# A nanobody against an FMN-binding domain-containing protein from Erysipelotrichales

The surface this nanobody covered on the target, an FMN-binding domain-containing protein from Erysipelotrichales, combined a helix face, a short strand and the loop between them. Every effect described here came from computed structures and their predicted interfaces, and none was checked by experiment.

Target sequence: MKKLMLFAMAILLCGCSGNTKKEETKKTVYKDGTYTTTATGYGGEFQVETTIKNDKVVDIVVKEHNETPSIGGVAMEQMIEKMKTENKYDVDTISGATKTSQALKDAVKNAYEKAKNTTE

Starting nanobody: QVQLQESGGGLVQAGGSLRLSCATSTHISSFLAMAWFRQAPGKEREFVAVLLTKVRSTDYANSVKNRFTISRDNAKNTVYLQMNSLKPEDTAVYYCAASTNLDSYSRPEEYDNWGQGTQVTVSS

A model of the two together, with the target as the first chain:
């Protein structure tokens, strides 16, 4: 399970007693990079760019979408802020914007999967 | 303290154009939204345009749609309002606003940072 790997590789545990013994490596679960994934909201498909650095989501930008600004747009801004602050994709959806919320969650989740699917 | 500074206001004839600038002391993406509001004498401050910073979405009051365009230059930490086909009814003090906590973008009370305003006067 990926959760176990995160424990073994958690950077907050990099200062855990074993750093000098394991010697070799900054253990990260995710590769640093900017990952482009797609989502399908009410206005159709749109692209999400997720930037990961040292296992943290440092930026999320949504490109070219037709979501309603006052509903889906606001919801995504709120969710992006939470995703960055809490460093996870799985934040609560926004009432009144459920489809857009879920689309964004799925796109960021897929960015995490892209970040893991090559050698560390 | 975040600082917002408007510029570019002035006197213009009806049908003319102006571009307002709003320089901020921080990165635009440190806010969830940046917006323009305006206030004519004796009226309440009203929504003009908004830019959502990470979602790259814009919206406009119906009265300015297709005449005004909000845009940004990230390198200069500056948001613009291009105002075309100006009408006397557009005469107002124009304010730049920014919010770090967003529930709705059309209400002035949702914005926690404001500029001092720049006067736009459209003569007939």
């Amino acid at each position: 399970m990926k959760k176990l790997m995160l424990f073994a590789m958690a950077i907050l545990l990099c200062g855990c007693s074993g750093n000098t013994k394991k010697e070799e490596t900054k253990k990260t679960v995710y590769k640093d990079g900017t990952y482009t994934t797609t989502a399908t909201g009410y206005g159709g498909e749109f692209q999400v760019e997720t930037t990961i650095k040292n296992d943290k989501v440092v930026d999320i930008v949504v490109k070219e979408h037709n979501e309603t600004p006052s509903i889906g747009g606001v919801a995504m801004e709120q969710m992006i802020e939470k995703m960055k602050t809490e460093n996870k994709y799985d934040v609560d959806t926004i009432s009144g914007a459920t489809k857009t919320s879920q689309a964004l969650k799925d796109a960021v989740k897929n960015a995490y999967e892209k970040a893991k699917n090559t050698t560390e | 303290q975040v600082q917002l500074q408007e510029s570019g206001g002035g006197l213009v004839q009806a049908g003319g154009s102006l571009r307002l600038s709003c320089a901020t002391s921080t990165h635009i993406s440190s806010f969830l939204a940046m917006a323009w509001f305006r206030q004519a004498p004796g009226k309440e401050r009203e929504f003009v345009a908004v830019l959502l910073t990470k979602v790259r979405s814009t919206d406009y009051a119906n009265s300015v749609k297709n005449r005004f365009t909000i845009s940004r230059d990230n390198a200069k930490n500056t948001v613009y309002l291009q105002m075309n086909s100006l009408k006397p009814e557009d005469t107002a003090v124009y304010y730049c606003a920014a919010s770090t906590n967003l529930d709705s973008y059309s209400r002035p009370e949702e914005y926690d940072n404001w500029g001092q305003g720049t006067q736009v006067t459209v003569s007939s």

Numbering is sequential along each chain, with no antibody scheme applied. On the target, the helical part ran from G73 to K84, the strand from D59 to V61, and the loop from V62 to S70. All replacements were in the nanobody, and each variant was compared with the parent sequence, meaning the best design up to that point.

## CDR2 and CDR3 across the loop and helix

V55→I together with Y105→N gave a large predicted loss. V55 in CDR2 had nestled against target H65, M76 and E77, while Y105 in CDR3 had covered target P69, S70 and V74. The variant could not be placed reliably on the target, and neither replacement could be blamed separately.

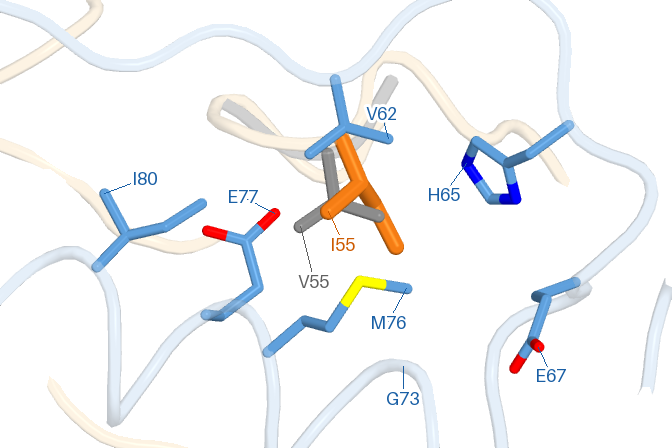
V55→I near target H65, M76 and E77, with the old side chain gray, the new one orange and target residues blue. In every panel, a dashed line is a polar contact in that particular model; the description keeps to bonds found in a majority of the models.

Predicted affinity fell sharply with L52→V and T53→N, both in CDR2. L52 had rested on target G73 and E77, and the T53 backbone had hydrogen-bonded to E77. Shortening one side chain and reshaping its neighbor may have unsettled the loop, but no dependable binding pose emerged to show how.

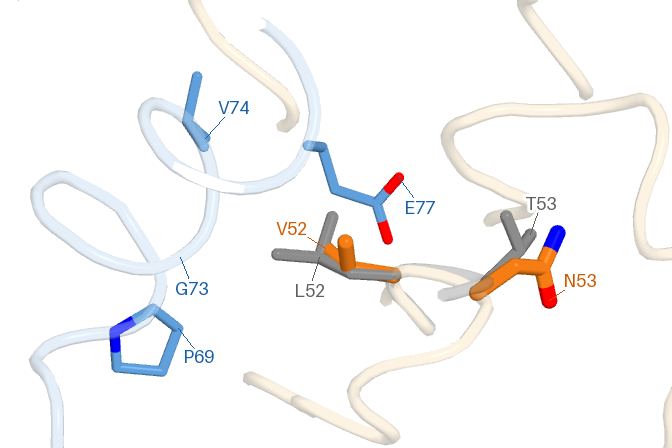
L52→V and T53→N laid onto the parent pose, near target P69, G73, V74 and E77.

Y105→V on its own was predicted to be very harmful. The tyrosine had both packed on target P69, S70 and V74 and hydrogen-bonded to the S70 backbone. Valine has neither the broad ring nor the hydroxyl, which probably explains why the variant's placement became uncertain.

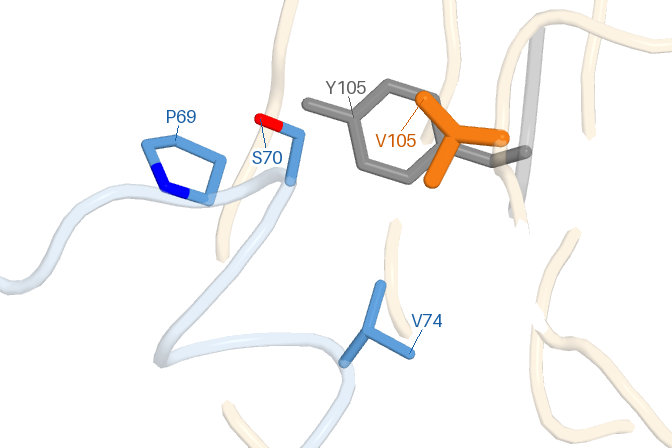
Y105→V beside target P69, S70 and V74.

## The helix face around target E77

Combining L32→S with K54→H produced a predicted gain, and both were carried forward. In CDR1, serine still touched target E77. Histidine kept the lysine's backbone bonds to target V62 and E77 and its packing on E77 and I80, but traded the E77 salt bridge for hydrogen bonds to E77 and K84. Nanobody S29 also gained a backbone bond to target K84, and nanobody L52 replaced nanobody D59 against target P69. The richer polar network may have helped, though the two replacements shared the credit.

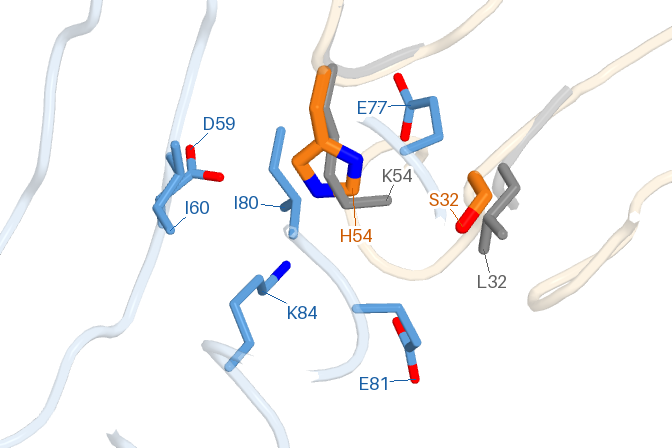
K54→H and L32→S near target E77, I80, E81 and K84.

S32→F with L102→G was expected to reduce affinity greatly. The first put a bulky ring where serine had met target E77. The second removed a CDR3 side chain that had lain on target V74, and added flexibility where the backbone had bonded to target Q78. Either could have been disruptive, and no convincing complex was modelled.

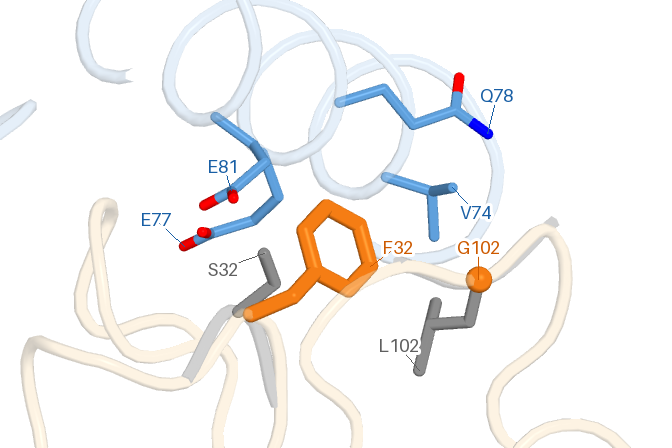
S32→F and L102→G laid onto the parent pose, near target V74, E77, Q78 and E81.

For V55→S plus T100→D, the predicted loss was large. Serine hydrogen-bonded to target E77 but gave up valine's packing on H65, G73, M76 and E77, along with the backbone bond to H65. Nanobody position 100 only grazed target E81 either way. Lost packing seemed the likelier cause, although a new negative charge near E81 could also have contributed.

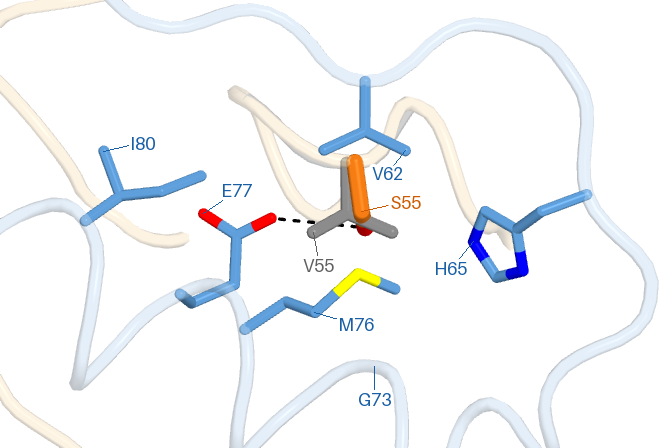
V55→S among target H65, G73, M76 and E77.

H54→L sent predicted affinity steeply down. Leucine preserved the backbone bonds and the packing on target E77 and I80, but could not make histidine's side-chain hydrogen bonds to E77 and K84. The bond from nanobody S29 to target K84 vanished too. Since both lysine and histidine had engaged E77 through their side chains, this position appeared to need a polar partner for it.

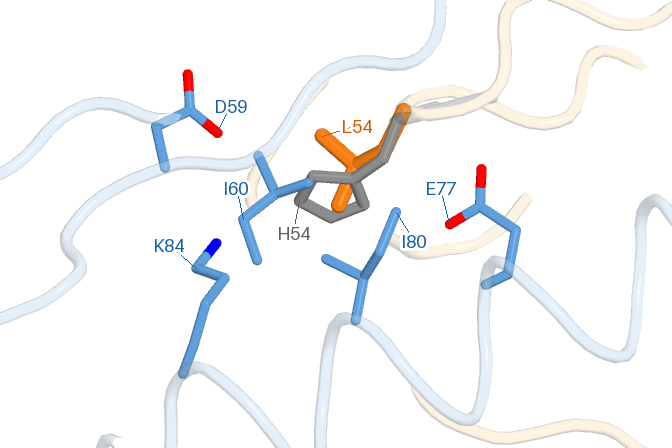
H54→L near target E77, I80 and K84.

L52→V, this time alone, brought a large predicted loss. Leucine had spanned target P69, G73 and E77, whereas valine reached only E77, and the backbone bonds from nanobody T53 and S29 were lost. Leucine's reach apparently helped seat CDR2, and this replacement could have been enough to explain the earlier result with T53→N.

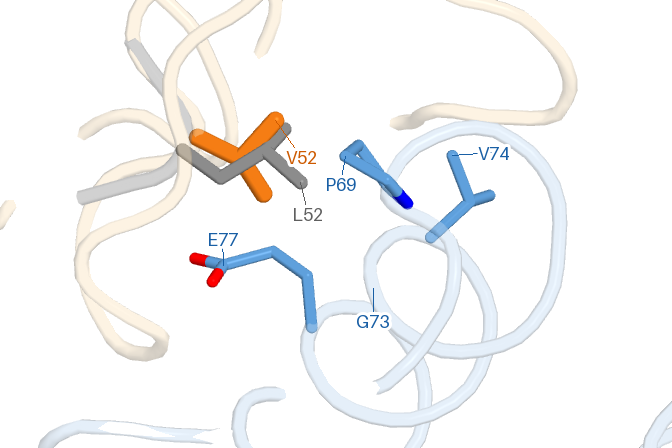
L52→V beside target P69, G73, V74 and E77.

V55→R paired with D103→F was predicted to be severely harmful, and the variant had no trustworthy pose. Arginine introduced a long, charged side chain into the snug site by target G73 and M76, while phenylalanine could not keep aspartate's hydrogen bond to target Q78. Crowding at position 55 was plausible but was not tested separately.

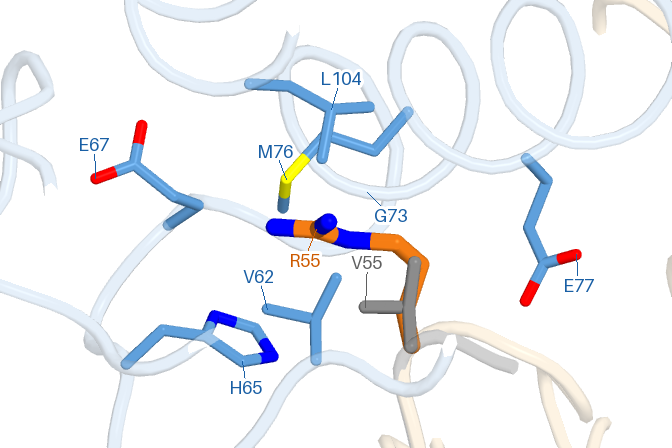
V55→R laid onto the parent pose, near target H65, G73, M76 and E77.

## CDR3 and the edges of the site

T100→I left predicted affinity about the same and was not kept. Isoleucine packed against target E81, which threonine had only brushed, but nonpolar contact with a charged side chain at the rim seemed to add little.

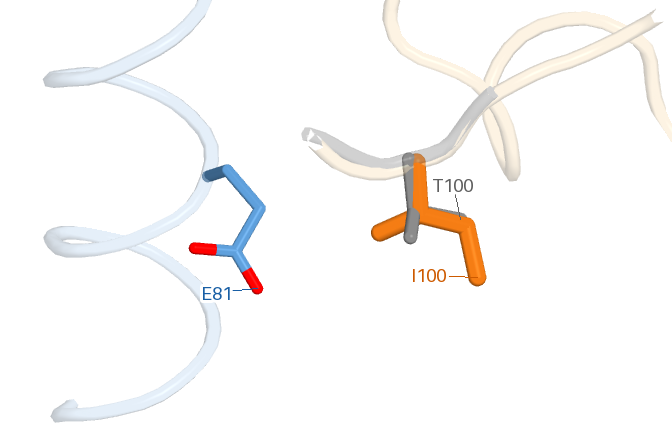
T100→I next to target E81.

D103→N and R107→K together were expected to enhance affinity, and both entered the parent sequence. Asparagine retained the hydrogen bond to target Q78, and neither residue at nanobody position 107 made lasting contact with the target. The contacts therefore did not explain the gain. Removing a negative charge near a helix bearing E77 and E81 was one possible reason.

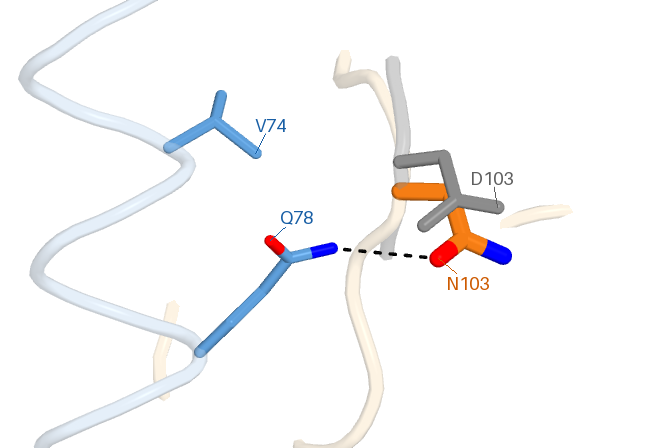
D103→N near target V74 and Q78.

Predicted affinity rose with R56→Y, which was also retained. This CDR2 arginine had packed on target V61 but brought its positive charge close to target K63. Tyrosine lay against K63 instead, probably relieving repulsion while offering a ring to the lysine's side chain. Nearby, nanobody L52 shifted from target P69 to V74.

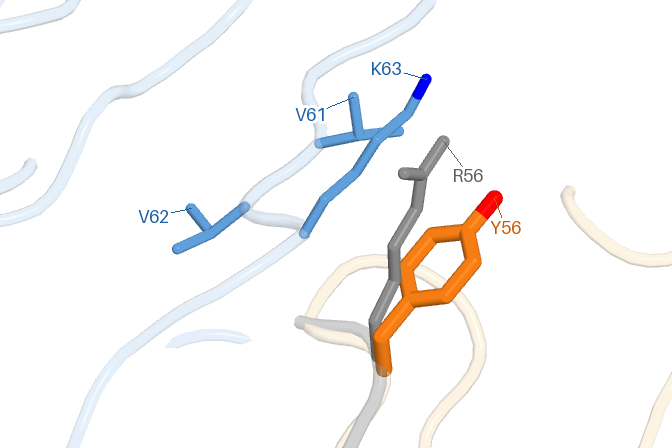
R56→Y beside target V61, V62 and K63.

S32→N with Y105→N resulted in a large predicted loss. N32 made only glancing contact with target E77 and E81. N105 still touched target S70 and V74, but lost the packing on P69 and the hydrogen bond to the S70 backbone. That fitted the earlier cost of removing this tyrosine, though S32→N may have added to it.

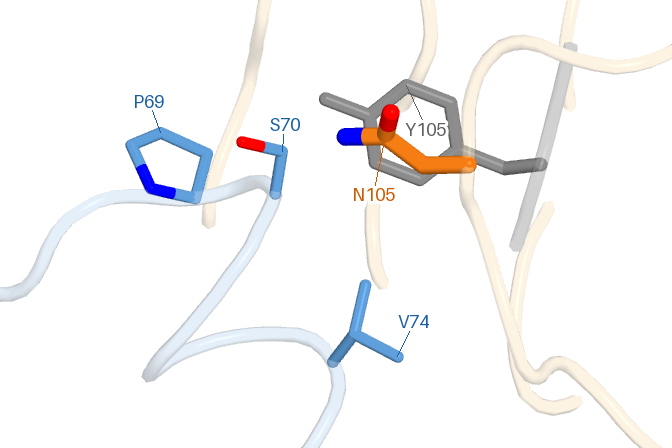
Y105→N near target P69, S70 and V74.

N103→V was predicted to be harmless, without improving on the parent sequence, so asparagine stayed. Valine lost the hydrogen bond to target Q78 and only skimmed V74 and Q78. That bond thus seemed dispensable, which was compatible with neutrality mattering more here than hydrogen bonding.

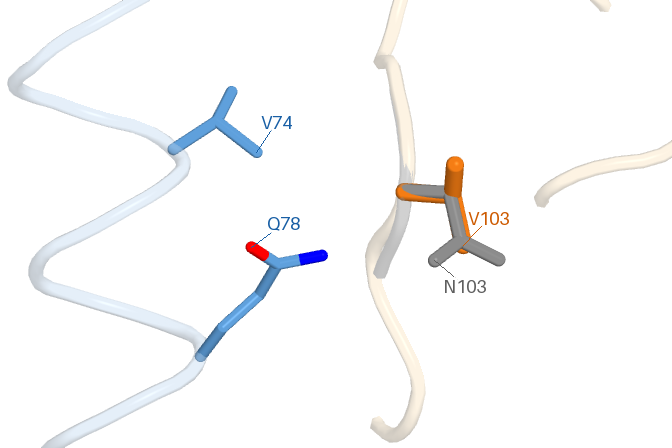
N103→V near target V74 and Q78.

S29→K combined with T100→I made little difference to predicted affinity, and neither was adopted. Lysine packed on target D59 and formed a salt bridge with it, in place of serine's backbone bond to target K84. I100 hardly reached target E81. One peripheral interaction may simply have offset the other.

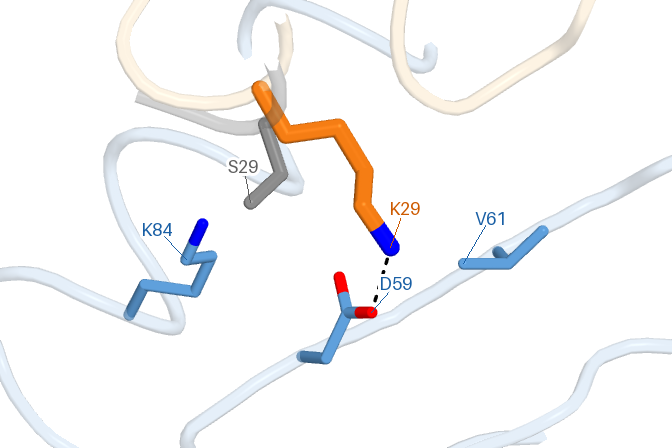
S29→K near target D59, V61 and K84.

L52→I alongside L102→D lowered predicted affinity drastically and left the pose unresolved. L52 had packed on target G73, V74 and E77, and isoleucine, like valine, branches closer to the backbone and may have fitted poorly. Aspartate added negative charge where the L102 backbone had bonded to target Q78. Their effects could not be separated.

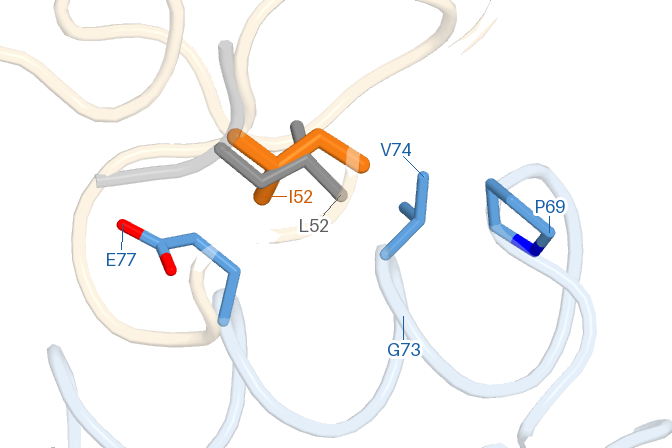
L52→I beside target P69, G73, V74 and E77.

## The interface as a whole

The best design carried L32→S, K54→H, R56→Y, D103→N and R107→K. It showed a large predicted gain over the starting nanobody, and its interface was modelled with confidence.

Final nanobody: QVQLQESGGGLVQAGGSLRLSCATSTHISSFSAMAWFRQAPGKEREFVAVLLTHVYSTDYANSVKNRFTISRDNAKNTVYLQMNSLKPEDTAVYYCAASTNLNSYSKPEEYDNWGQGTQVTVSS

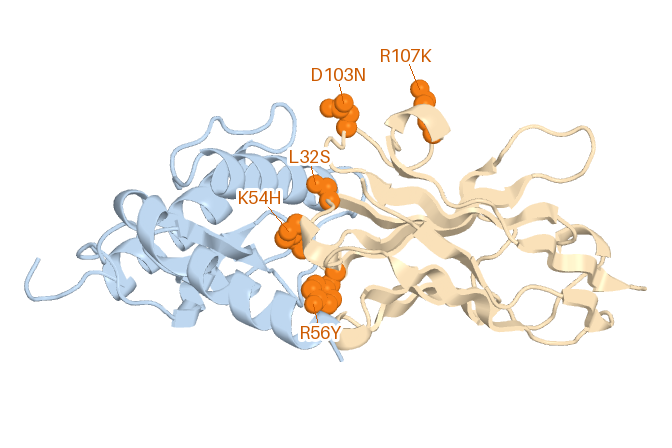
The final complex, with the target pale blue, the nanobody pale orange and side chains that differ from the start as orange spheres.

The predictions favored a binder whose CDR2 surrounded target E77, with backbone hydrogen bonds from positions 53 to 55. Within that loop they favored leucine at 52 against target G73 and V74, a polar histidine at 54 linking target E77 and K84, and an uncharged aromatic residue at 56 against target K63. Compact, nonpolar valine appeared to suit position 55 beside target M76, although its alternatives were only tried in pairs. In CDR3, Y105 supplied both a ring and a hydrogen bond to the target's P69–S70 loop.

Paired replacements more tentatively supported a small residue at nanobody position 32, leucine at 102 and a neutral residue at 103, while positions 29 and 100 looked tolerant. The predictions argued against shortening L52, making position 54 purely hydrophobic, removing the ring at 105, or placing a positive charge beside target K63.